Researcher: The target is a ParB/Sulfiredoxin domain-containing protein from Burkholderiales, possibly just one domain of it, with this sequence: MREERLDPLLVQLVAQGATLEESHRDGRRYTLIAGHQRLPISAVLGVKLEREGHIRPLCRLSSKTLWVASN

The starting binder is a nanobody of 114 residues: QVQLVESGGGLVQAGGSLRLSCAASGSIFNVAFTGWYRQAPGKQRELVAAIFQDGTTSYADSVKGRFTLSRDNAKNTVYLQMNSLKPEDTAVYYCNVYKGREYWGQGTQVTVSS

The two are predicted to dock like this:
Amino acid sequence: MREERLDPLLVQLVAQGATLEESHRDGRRYTLIAGHQRLPISAVLGVKLEREGHIRPLCRLSSKTLWVASN
Amino acid sequence: QVQLVESGGGLVQAGGSLRLSCAASGSIFNVAFTGWYRQAPGKQRELVAAIFQDGTTSYADSVKGRFTLSRDNAKNTVYLQMNSLKPEDTAVYYCNVYKGREYWGQGTQVTVSS
Repeated sequence: MREERLDPLLVQLVAQGATLEESHRDGRRYTLIAGHQRLPISAVLGVKLEREGHIRPLCRLSSKTLWVASN
Repeated sequence: QVQLVESGGGLVQAGGSLRLSCAASGSIFNVAFTGWYRQAPGKQRELVAAIFQDGTTSYADSVKGRFTLSRDNAKNTVYLQMNSLKPEDTAVYYCNVYKGREYWGQGTQVTVSS
């Protein structure tokens, strides 16, 4: 089974204040929010960011979770 | 840096309405998260309503259909319209913004009498 690797740039962006919106509608979708930009992120990378301790949930609601840097 | 000031709390009978306001000292347009939390005595703080960066809103199940969150970008203010209030809604309500970090207001007390 192939696993996507975390891009060091993605980890750095999150550490510098970028956030991830996880949408629960129509499948699991993550969007990175960096400044004014919104960038789609694969569900595999979103889950891996959490597993490796880079993000924590700021809030969880039925349709969305917002993730922010762990520290 | 953002400063947040809540207002509009008070005492109201069950079935009544209140409108909370959260005025921000800096722009809250396009921030990742703006929301209202509440904390009742002896309970953990809970999120009740949020606006996300794309403008979509979401609500806790306990307040859906009764509470409406809106935003006035020209005034840098968000509102929480609370209708059909129940004693269980009694809490201190806090405005929260995430803009690189969390910013919190001082809170406004809402008390719903039976």

How does it sit on the target?

Modeller: The predictions give it no definite placement. Every structure here, and every verdict on binding, is computed rather than measured. Residues are numbered sequentially along each chain, not by an antibody scheme.

Researcher: The starting design is our first reference. Is the F33I+D54E+Y98F candidate a poorer binder?

Modeller: Yes, it is predicted to be poorer. The binder trades an aromatic ring for a branched chain in CDR1, lengthens an acid in CDR2 and loses a hydroxyl in CDR3. Neither design settles on the target, so contacts cannot say why.

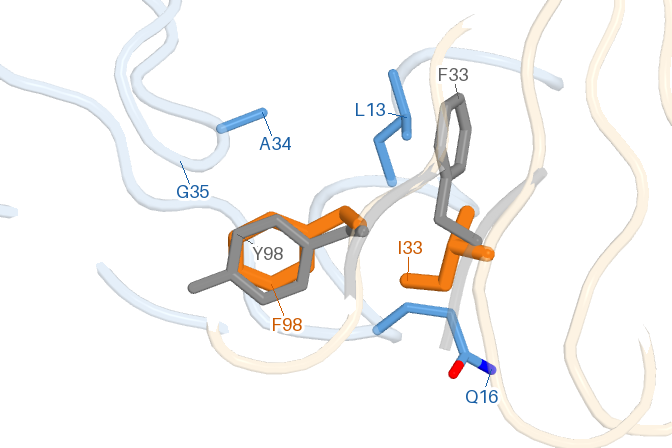
Y98F and F33I near target L13, Q16, A34 and G35, with the old binder laid onto the new pose; old side chains are gray, new ones orange and target residues blue. Only one of the repeated predictions is pictured each time, with dashes for its possible hydrogen bonds; a bond that most other predictions lack is treated as absent in the text.

Researcher: Should F33W+D54K+E102F be avoided?

Modeller: Yes, predicted binding drops. The binder gains aromatic bulk in CDR1 and CDR3 and loses two negative charges, one of them turning positive. Its placement remains uncertain, leaving no interface to interpret.

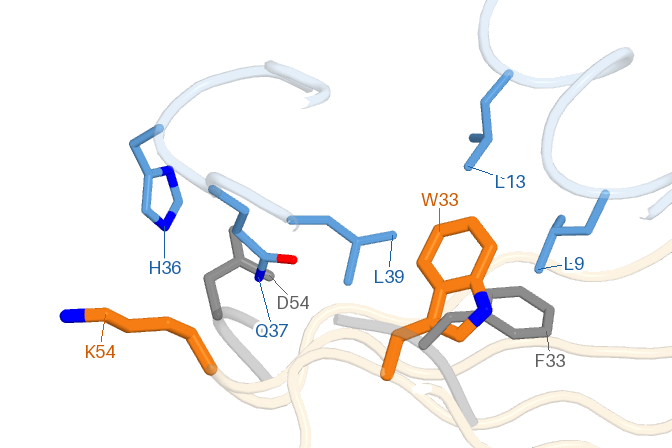
F33W and D54K near target L9, L13, H36, Q37 and L39, with the old binder laid onto the new pose.

Researcher: Does Y59R+G100Y weaken or strengthen the association?

Modeller: It strengthens it in the predictions, and this candidate becomes the reference. The binder now has a defined pose. Its F33 lies against target L58, C59 and L66, its Y98 against target T19, L58 and V68, and its E102 forms a salt bridge with target R56.

The new residues touch little: Y100 in CDR3 grazes target Q16 and G17, and R59 in CDR2 has no persistent contact. Replacing a flexible glycine may steady CDR3, but either substitution could be responsible.

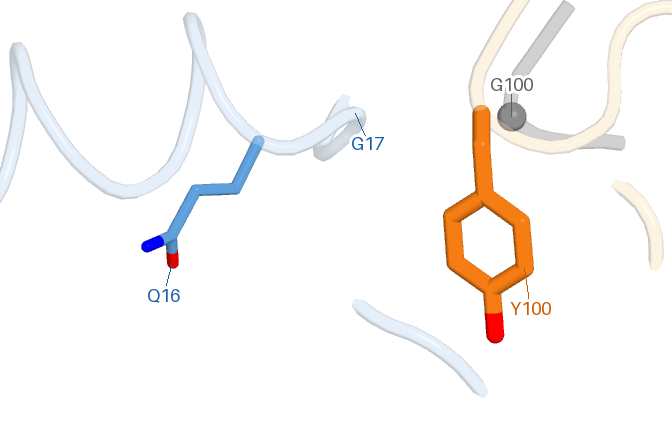
G100Y beside target Q16 and G17.

Researcher: What's the binding outcome of N30L+F33M+Y100Q?

Modeller: A predicted reduction. In the reference, binder N30 rests on target H36, F33 covers the hydrophobic patch of target L58, C59 and L66, and Y100 sits at the edge of the interface. The candidate has no reliable pose. Flexible methionine may cover that patch less well than a flat ring, though it is not tested alone.

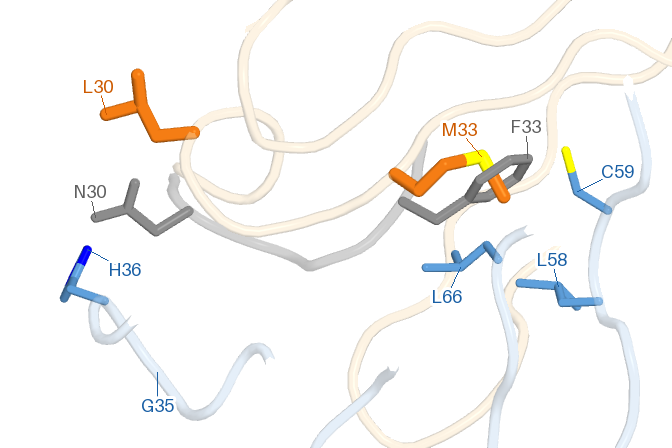
F33M and N30L with target G35, H36, L58, C59 and L66.

Researcher: Tell me whether N30L+F33L+S58F gains or loses affinity.

Modeller: It loses a great deal of predicted affinity, and the pose dissolves. Both CDR1 contacts are altered again, while binder S58, which only brushes target L61, becomes a bulky ring. Leucine keeps binder position 33 hydrophobic, but that does not rescue this combination.

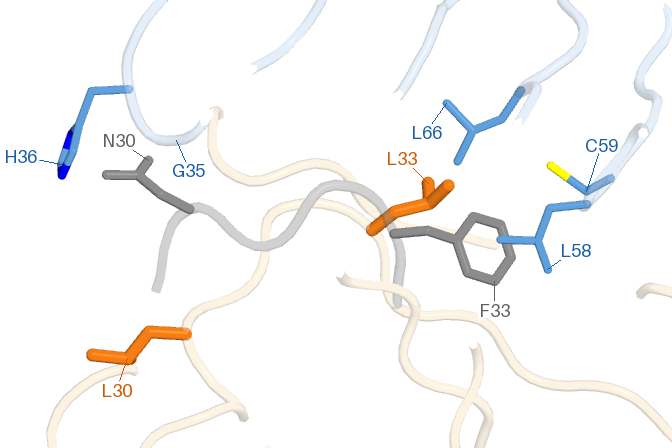
F33L and N30L near target G35, H36, L58, C59 and L66, with the candidate laid onto the reference pose.

Researcher: Is T56V+E102M a poorer binder than the reference?

Modeller: Yes, far poorer by prediction, with no clear docking position. Binder T56 lightly touches target K64, while binder E102 pairs with target R56 and leans on L58. Both substitutions remove polar groups beside positive target residues. Methionine cannot form the salt bridge, which plausibly matters in this pose.

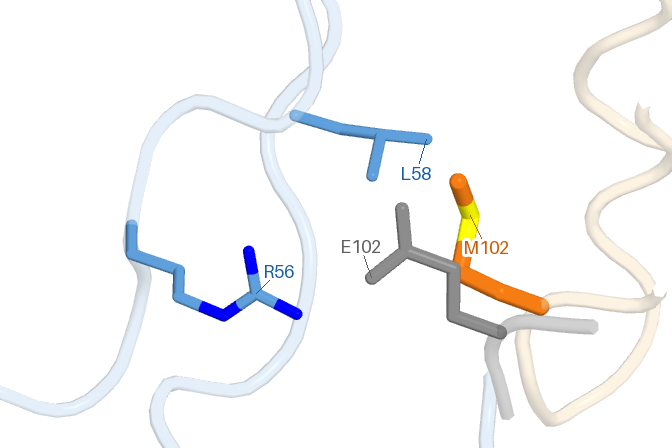
E102M with target R56 and L58.

Researcher: Should V31I+F33L+R101G be avoided?

Modeller: Yes, modelled binding drops sharply and the placement becomes uncertain. Binder V31 and R101 have no lasting target contact, so losing the F33 ring from the hydrophobic patch is the most direct suspect. A glycine could also loosen CDR3.

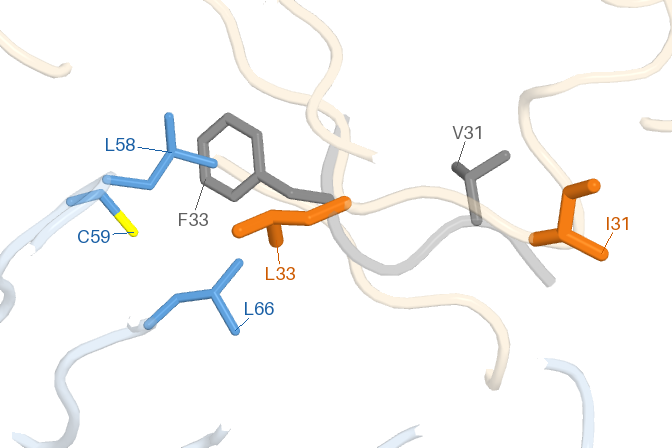
F33L and V31I near target L58, C59 and L66, with the candidate laid onto the reference pose.

Researcher: Does A32D+F33R+Y98R weaken or strengthen the association?

Modeller: It greatly weakens the predicted association, leaving no settled pose. Binder A32, F33 and Y98 together cover target T19, L58, C59, L66 and V68, a largely nonpolar strand surface. Charged groups there would probably have to shed water without finding partners.

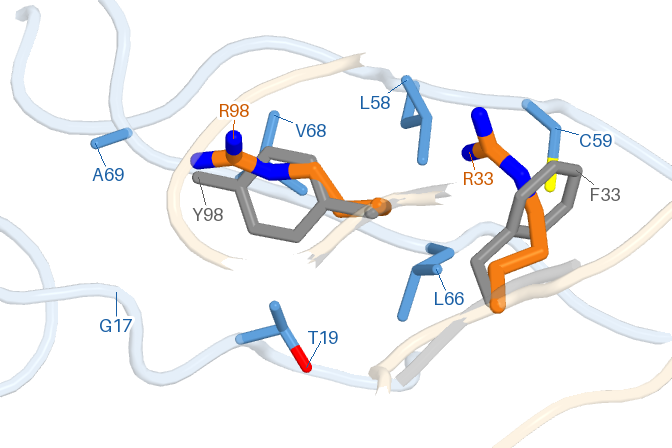
Y98R and F33R near target T19, L58, C59, L66 and V68, with the candidate laid onto the reference pose.

Researcher: What's the binding outcome of F29W+F33M+S58T?

Modeller: A large predicted reduction, again without a dependable pose. Binder F29 makes no steady contact and S58 only skims target L61. That points toward the loss of the binder's F33 ring, although the larger tryptophan could disturb CDR1 too.

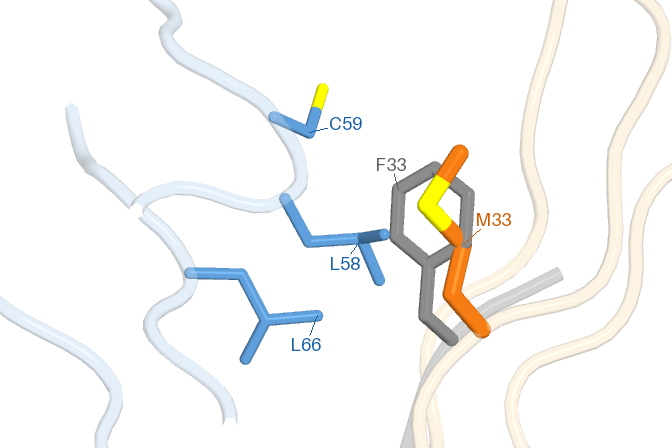
F33M with target L58, C59 and L66.

Researcher: Tell me whether F52W gains or loses affinity.

Modeller: It gains a great deal of predicted affinity and becomes the reference. Here one substitution earns the credit. In CDR2, binder F52 lies against target C59, L61, K64 and L66, whereas W52 lies against target E21 and K64. The broader indole ring may suit the hydrocarbon stems of those charged side chains.

The rest of the interface adjusts. Binder Q53 now meets target R38, and Y100 presses on target G17. Binder F33 leaves target L58, binder Y37 loses a hydrogen bond to that residue's backbone, and the E102 salt bridge to target R56 disappears. That bridge is evidently dispensable in this arrangement.

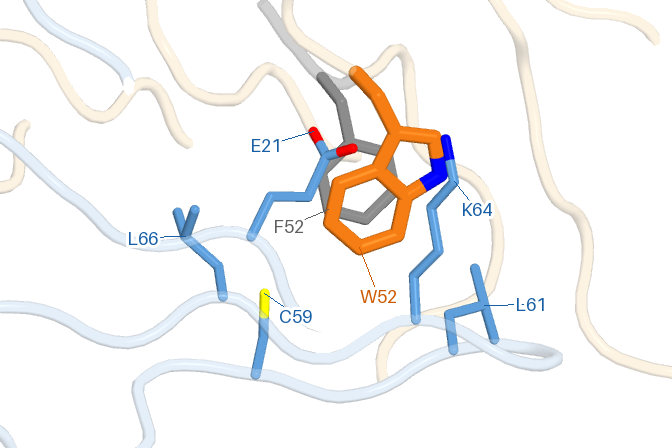
F52W with target E21, C59, L61, K64 and L66.

Researcher: Is F29A+N30H+S58E a poorer binder than the reference?

Modeller: No, it is predicted to be better, and takes over as the reference. Binder S58 only rests on target L61. E58 keeps that contact and reaches the target's S62 and S63 loop, hydrogen bonding to both backbone and side chains. A carboxylate suits such a cluster of donors, making it the likeliest contributor.

In CDR1, H30 touches target H36 as N30 does, and position 29 stays out of contact. Elsewhere, binder W52 shifts from target E21 to L61, and binder D54 is no longer close to the like charge of E21. A hydrogen bond from binder Y98 to the target's G17 backbone appears, while one from binder Q53 to the G35 backbone goes.

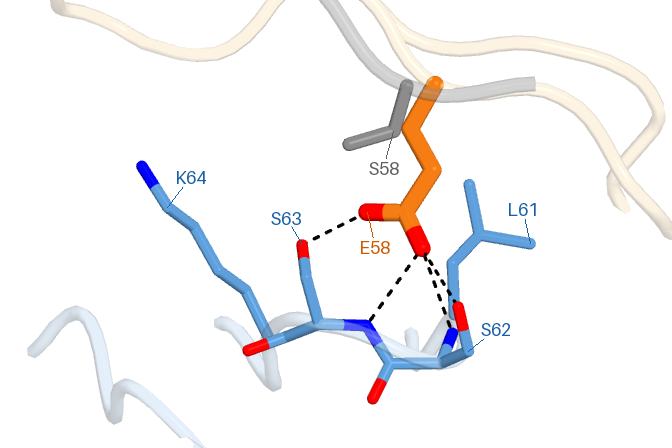
S58E with target L61, S62, S63 and K64.

Researcher: Should V31A+T34I+Q53H be avoided?

Modeller: No, it boosts predicted binding and is carried forward as the reference. Binder Q53 contacts target I33 and R38, hydrogen bonding to the arginine. H53 keeps all that, adds contact with target H36 and bonds to the G35 backbone. Imidazole offers a flat face and polar nitrogens, which seems to suit this mixed site.

Binder Y98 loses its bond to target G17. Binder positions 31 and 34 have no steady contact before or after, though they may help by shaping CDR1.

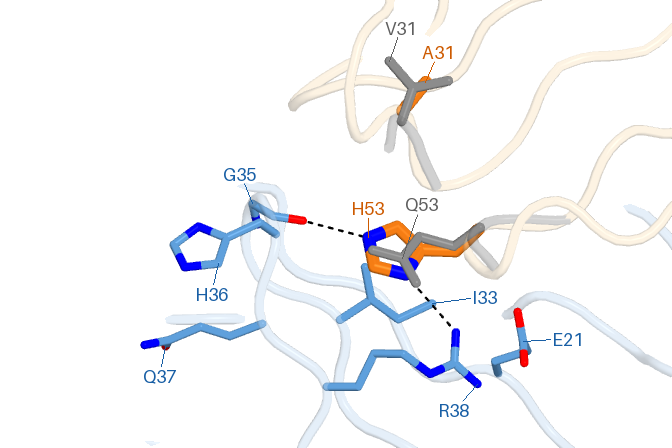
Q53H and V31A with target I33, G35, H36 and R38.

Researcher: Does F33Y+W52D+E58Y weaken or strengthen the association?

Modeller: It weakens it greatly in the predictions, although a pose survives. Binder D52 gains a salt bridge to target K64, but gives up tryptophan's packing on C59 and K64 and sits near the negative E21. Binder Y58 still touches target L61 but loses the hydrogen bonds to the serine loop. Framework L47 of the binder also comes away from target C59 and L61.

Binder Y33 adds contact with target L58, and binder D54 and E102 pair with target R38 and R56. The new salt bridges apparently cannot repay the lost packing and hydrogen bonds.

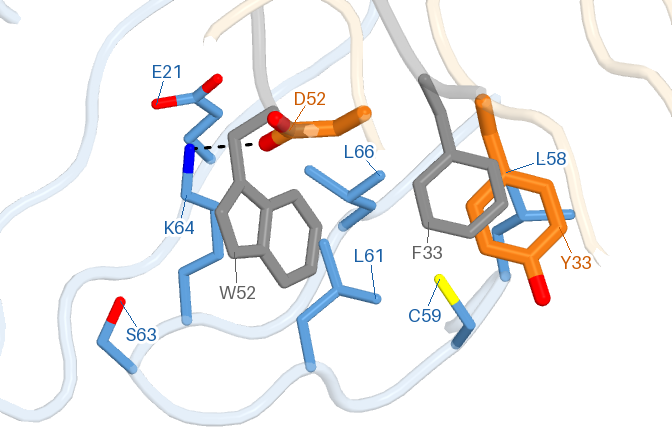
W52D and F33Y with target E21, L58, C59, L61, K64 and L66.

Researcher: What's the binding outcome of F33R+D54M+R59K?

Modeller: A steep predicted reduction, with no trustworthy placement. Arginine brings charge to where binder F33 covers target C59 and L66, and methionine removes the salt bridge between binder D54 and target K64. Either could be costly. Binder R59 only grazes target L61, and lysine keeps its charge.

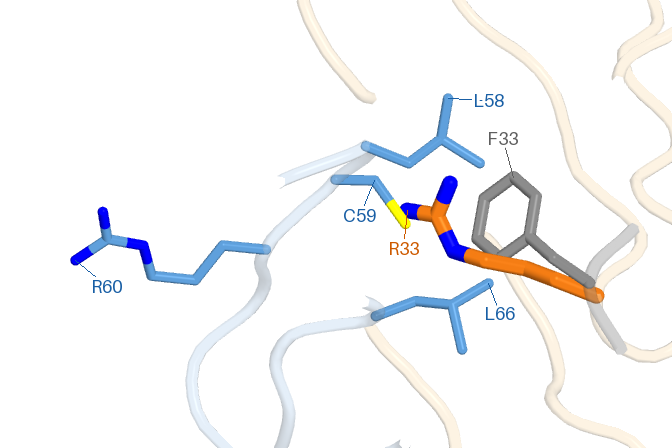
F33R near target L58, C59, R60 and L66, with the candidate laid onto the reference pose.

Researcher: Tell me whether H30G+W52F+E58S gains or loses affinity.

Modeller: It loses much of its predicted affinity while staying docked. Each side chain shrinks. Binder G30 only brushes target G35 and H36, F52 keeps target L61 and K64 but misses C59, and S58 no longer bonds to the serine loop. Binder L47 also loses target C59, and binder D54 approaches the like-charged E21.

Binder F33 regains target L58 and binder T56 bonds to K64, but these do not compensate. The result fits the earlier gains with tryptophan and glutamate.

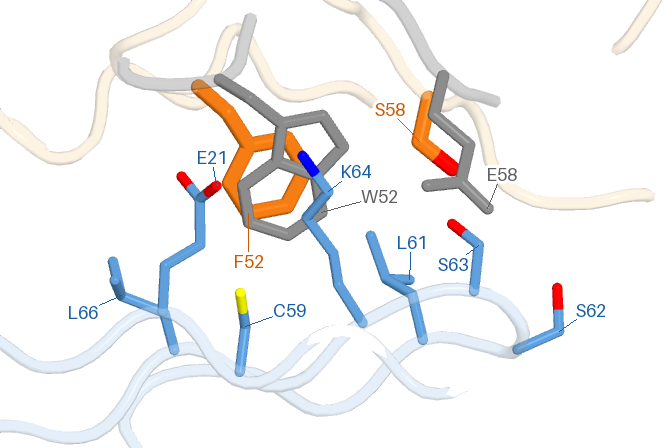
W52F and E58S with target C59, L61, S62, S63 and K64.

Researcher: Is R59W+Y98L a poorer binder than the reference?

Modeller: Yes, it is computed to be much poorer, and no firm pose remains. Binder Y98 spans target T19, L58 and V68, which leucine may be too short to do. Binder R59 has only a glancing contact with target L61, but it arrived when the pose first formed, so its replacement could matter too.

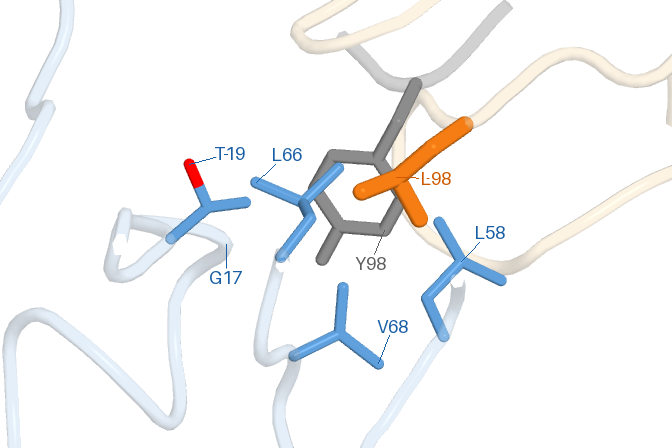
Y98L with target G17, T19, L58, L66 and V68.

Researcher: Should A32W+H53F be avoided?

Modeller: Yes, predicted binding drops heavily and the binder loses its defined position. Binder A32 already touches target T19, probably leaving little room for tryptophan. Phenylalanine keeps a ring at binder position 53 but cannot make histidine's side-chain hydrogen bonds in the site formed by target G35 and R38.

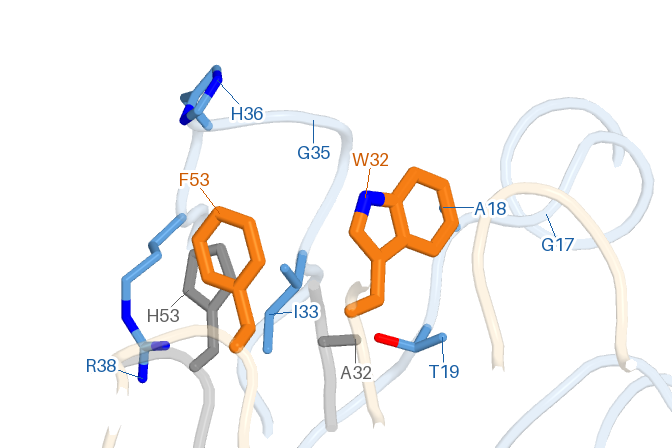
H53F and A32W with target T19, I33, G35, H36 and R38.

Researcher: Does F33R+D54Q+Y98W weaken or strengthen the association?

Modeller: It weakens it greatly, as modelled, and the pose is unresolved. Charge again replaces the binder's ring over target C59 and L66, and neutral glutamine cannot keep the salt bridge to target K64. Binder W98 may fit target T19, L58 and V68 differently from tyrosine, but its effect cannot be separated.

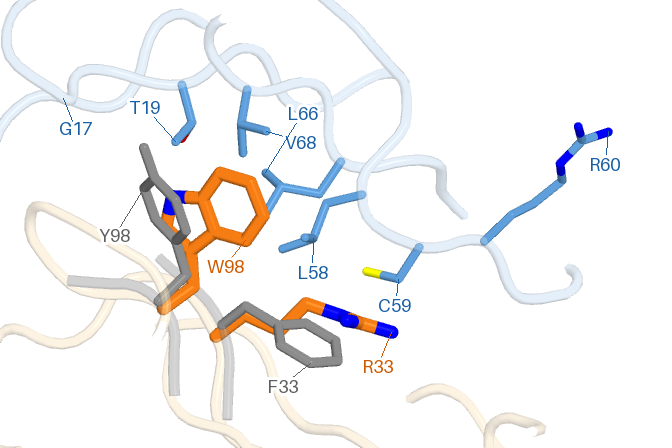
Y98W and F33R near target T19, L58, C59, L66 and V68, with the candidate laid onto the reference pose.

Researcher: Which design comes out best overall?

Modeller: The reference carrying Y59R+G100Y, F52W, F29A+N30H+S58E and V31A+T34I+Q53H. It has a confidently modelled interface and is predicted to bind far better than the start. Its sequence is: QVQLVESGGGLVQAGGSLRLSCAASGSIAHAAFIGWYRQAPGKQRELVAAIWHDGTTERADSVKGRFTLSRDNAKNTVYLQMNSLKPEDTAVYYCNVYKYREYWGQGTQVTVSS

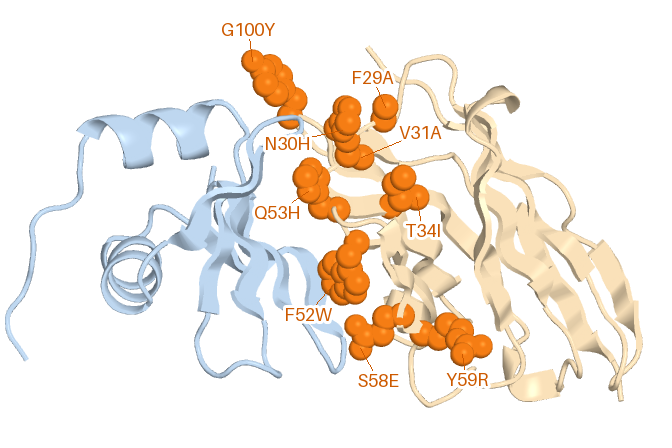
The final complex, with the target pale blue, the binder pale orange and side chains that differ from the start as orange spheres.

Researcher: What does this target want from a binder?

Modeller: The predictions favor hydrophobic cover for its strand surface. Binder F33 sits on target C59 and L66, binder L47 on C59 and L61, and binder Y98 on T19, L58 and V68. Tryptophan at binder position 52, against target C59, L61 and K64, is the only choice supported by a substitution made alone.

Around that core, they favor well-placed polar groups: binder E58 for the target's serine loop, D54 for target K64, and H53 for target G35 and R38. Binder H30 rests on target H36, and a small residue at binder position 32 appears to fit against target T19.

They disfavor charge on the hydrophobic patch, bulk at binder position 32, and trading ring packing or hydrogen bonds for extra salt bridges. Every candidate replacing binder F33 or Y98 fares worse, always alongside other substitutions, so the predictions favor keeping both without proving either irreplaceable.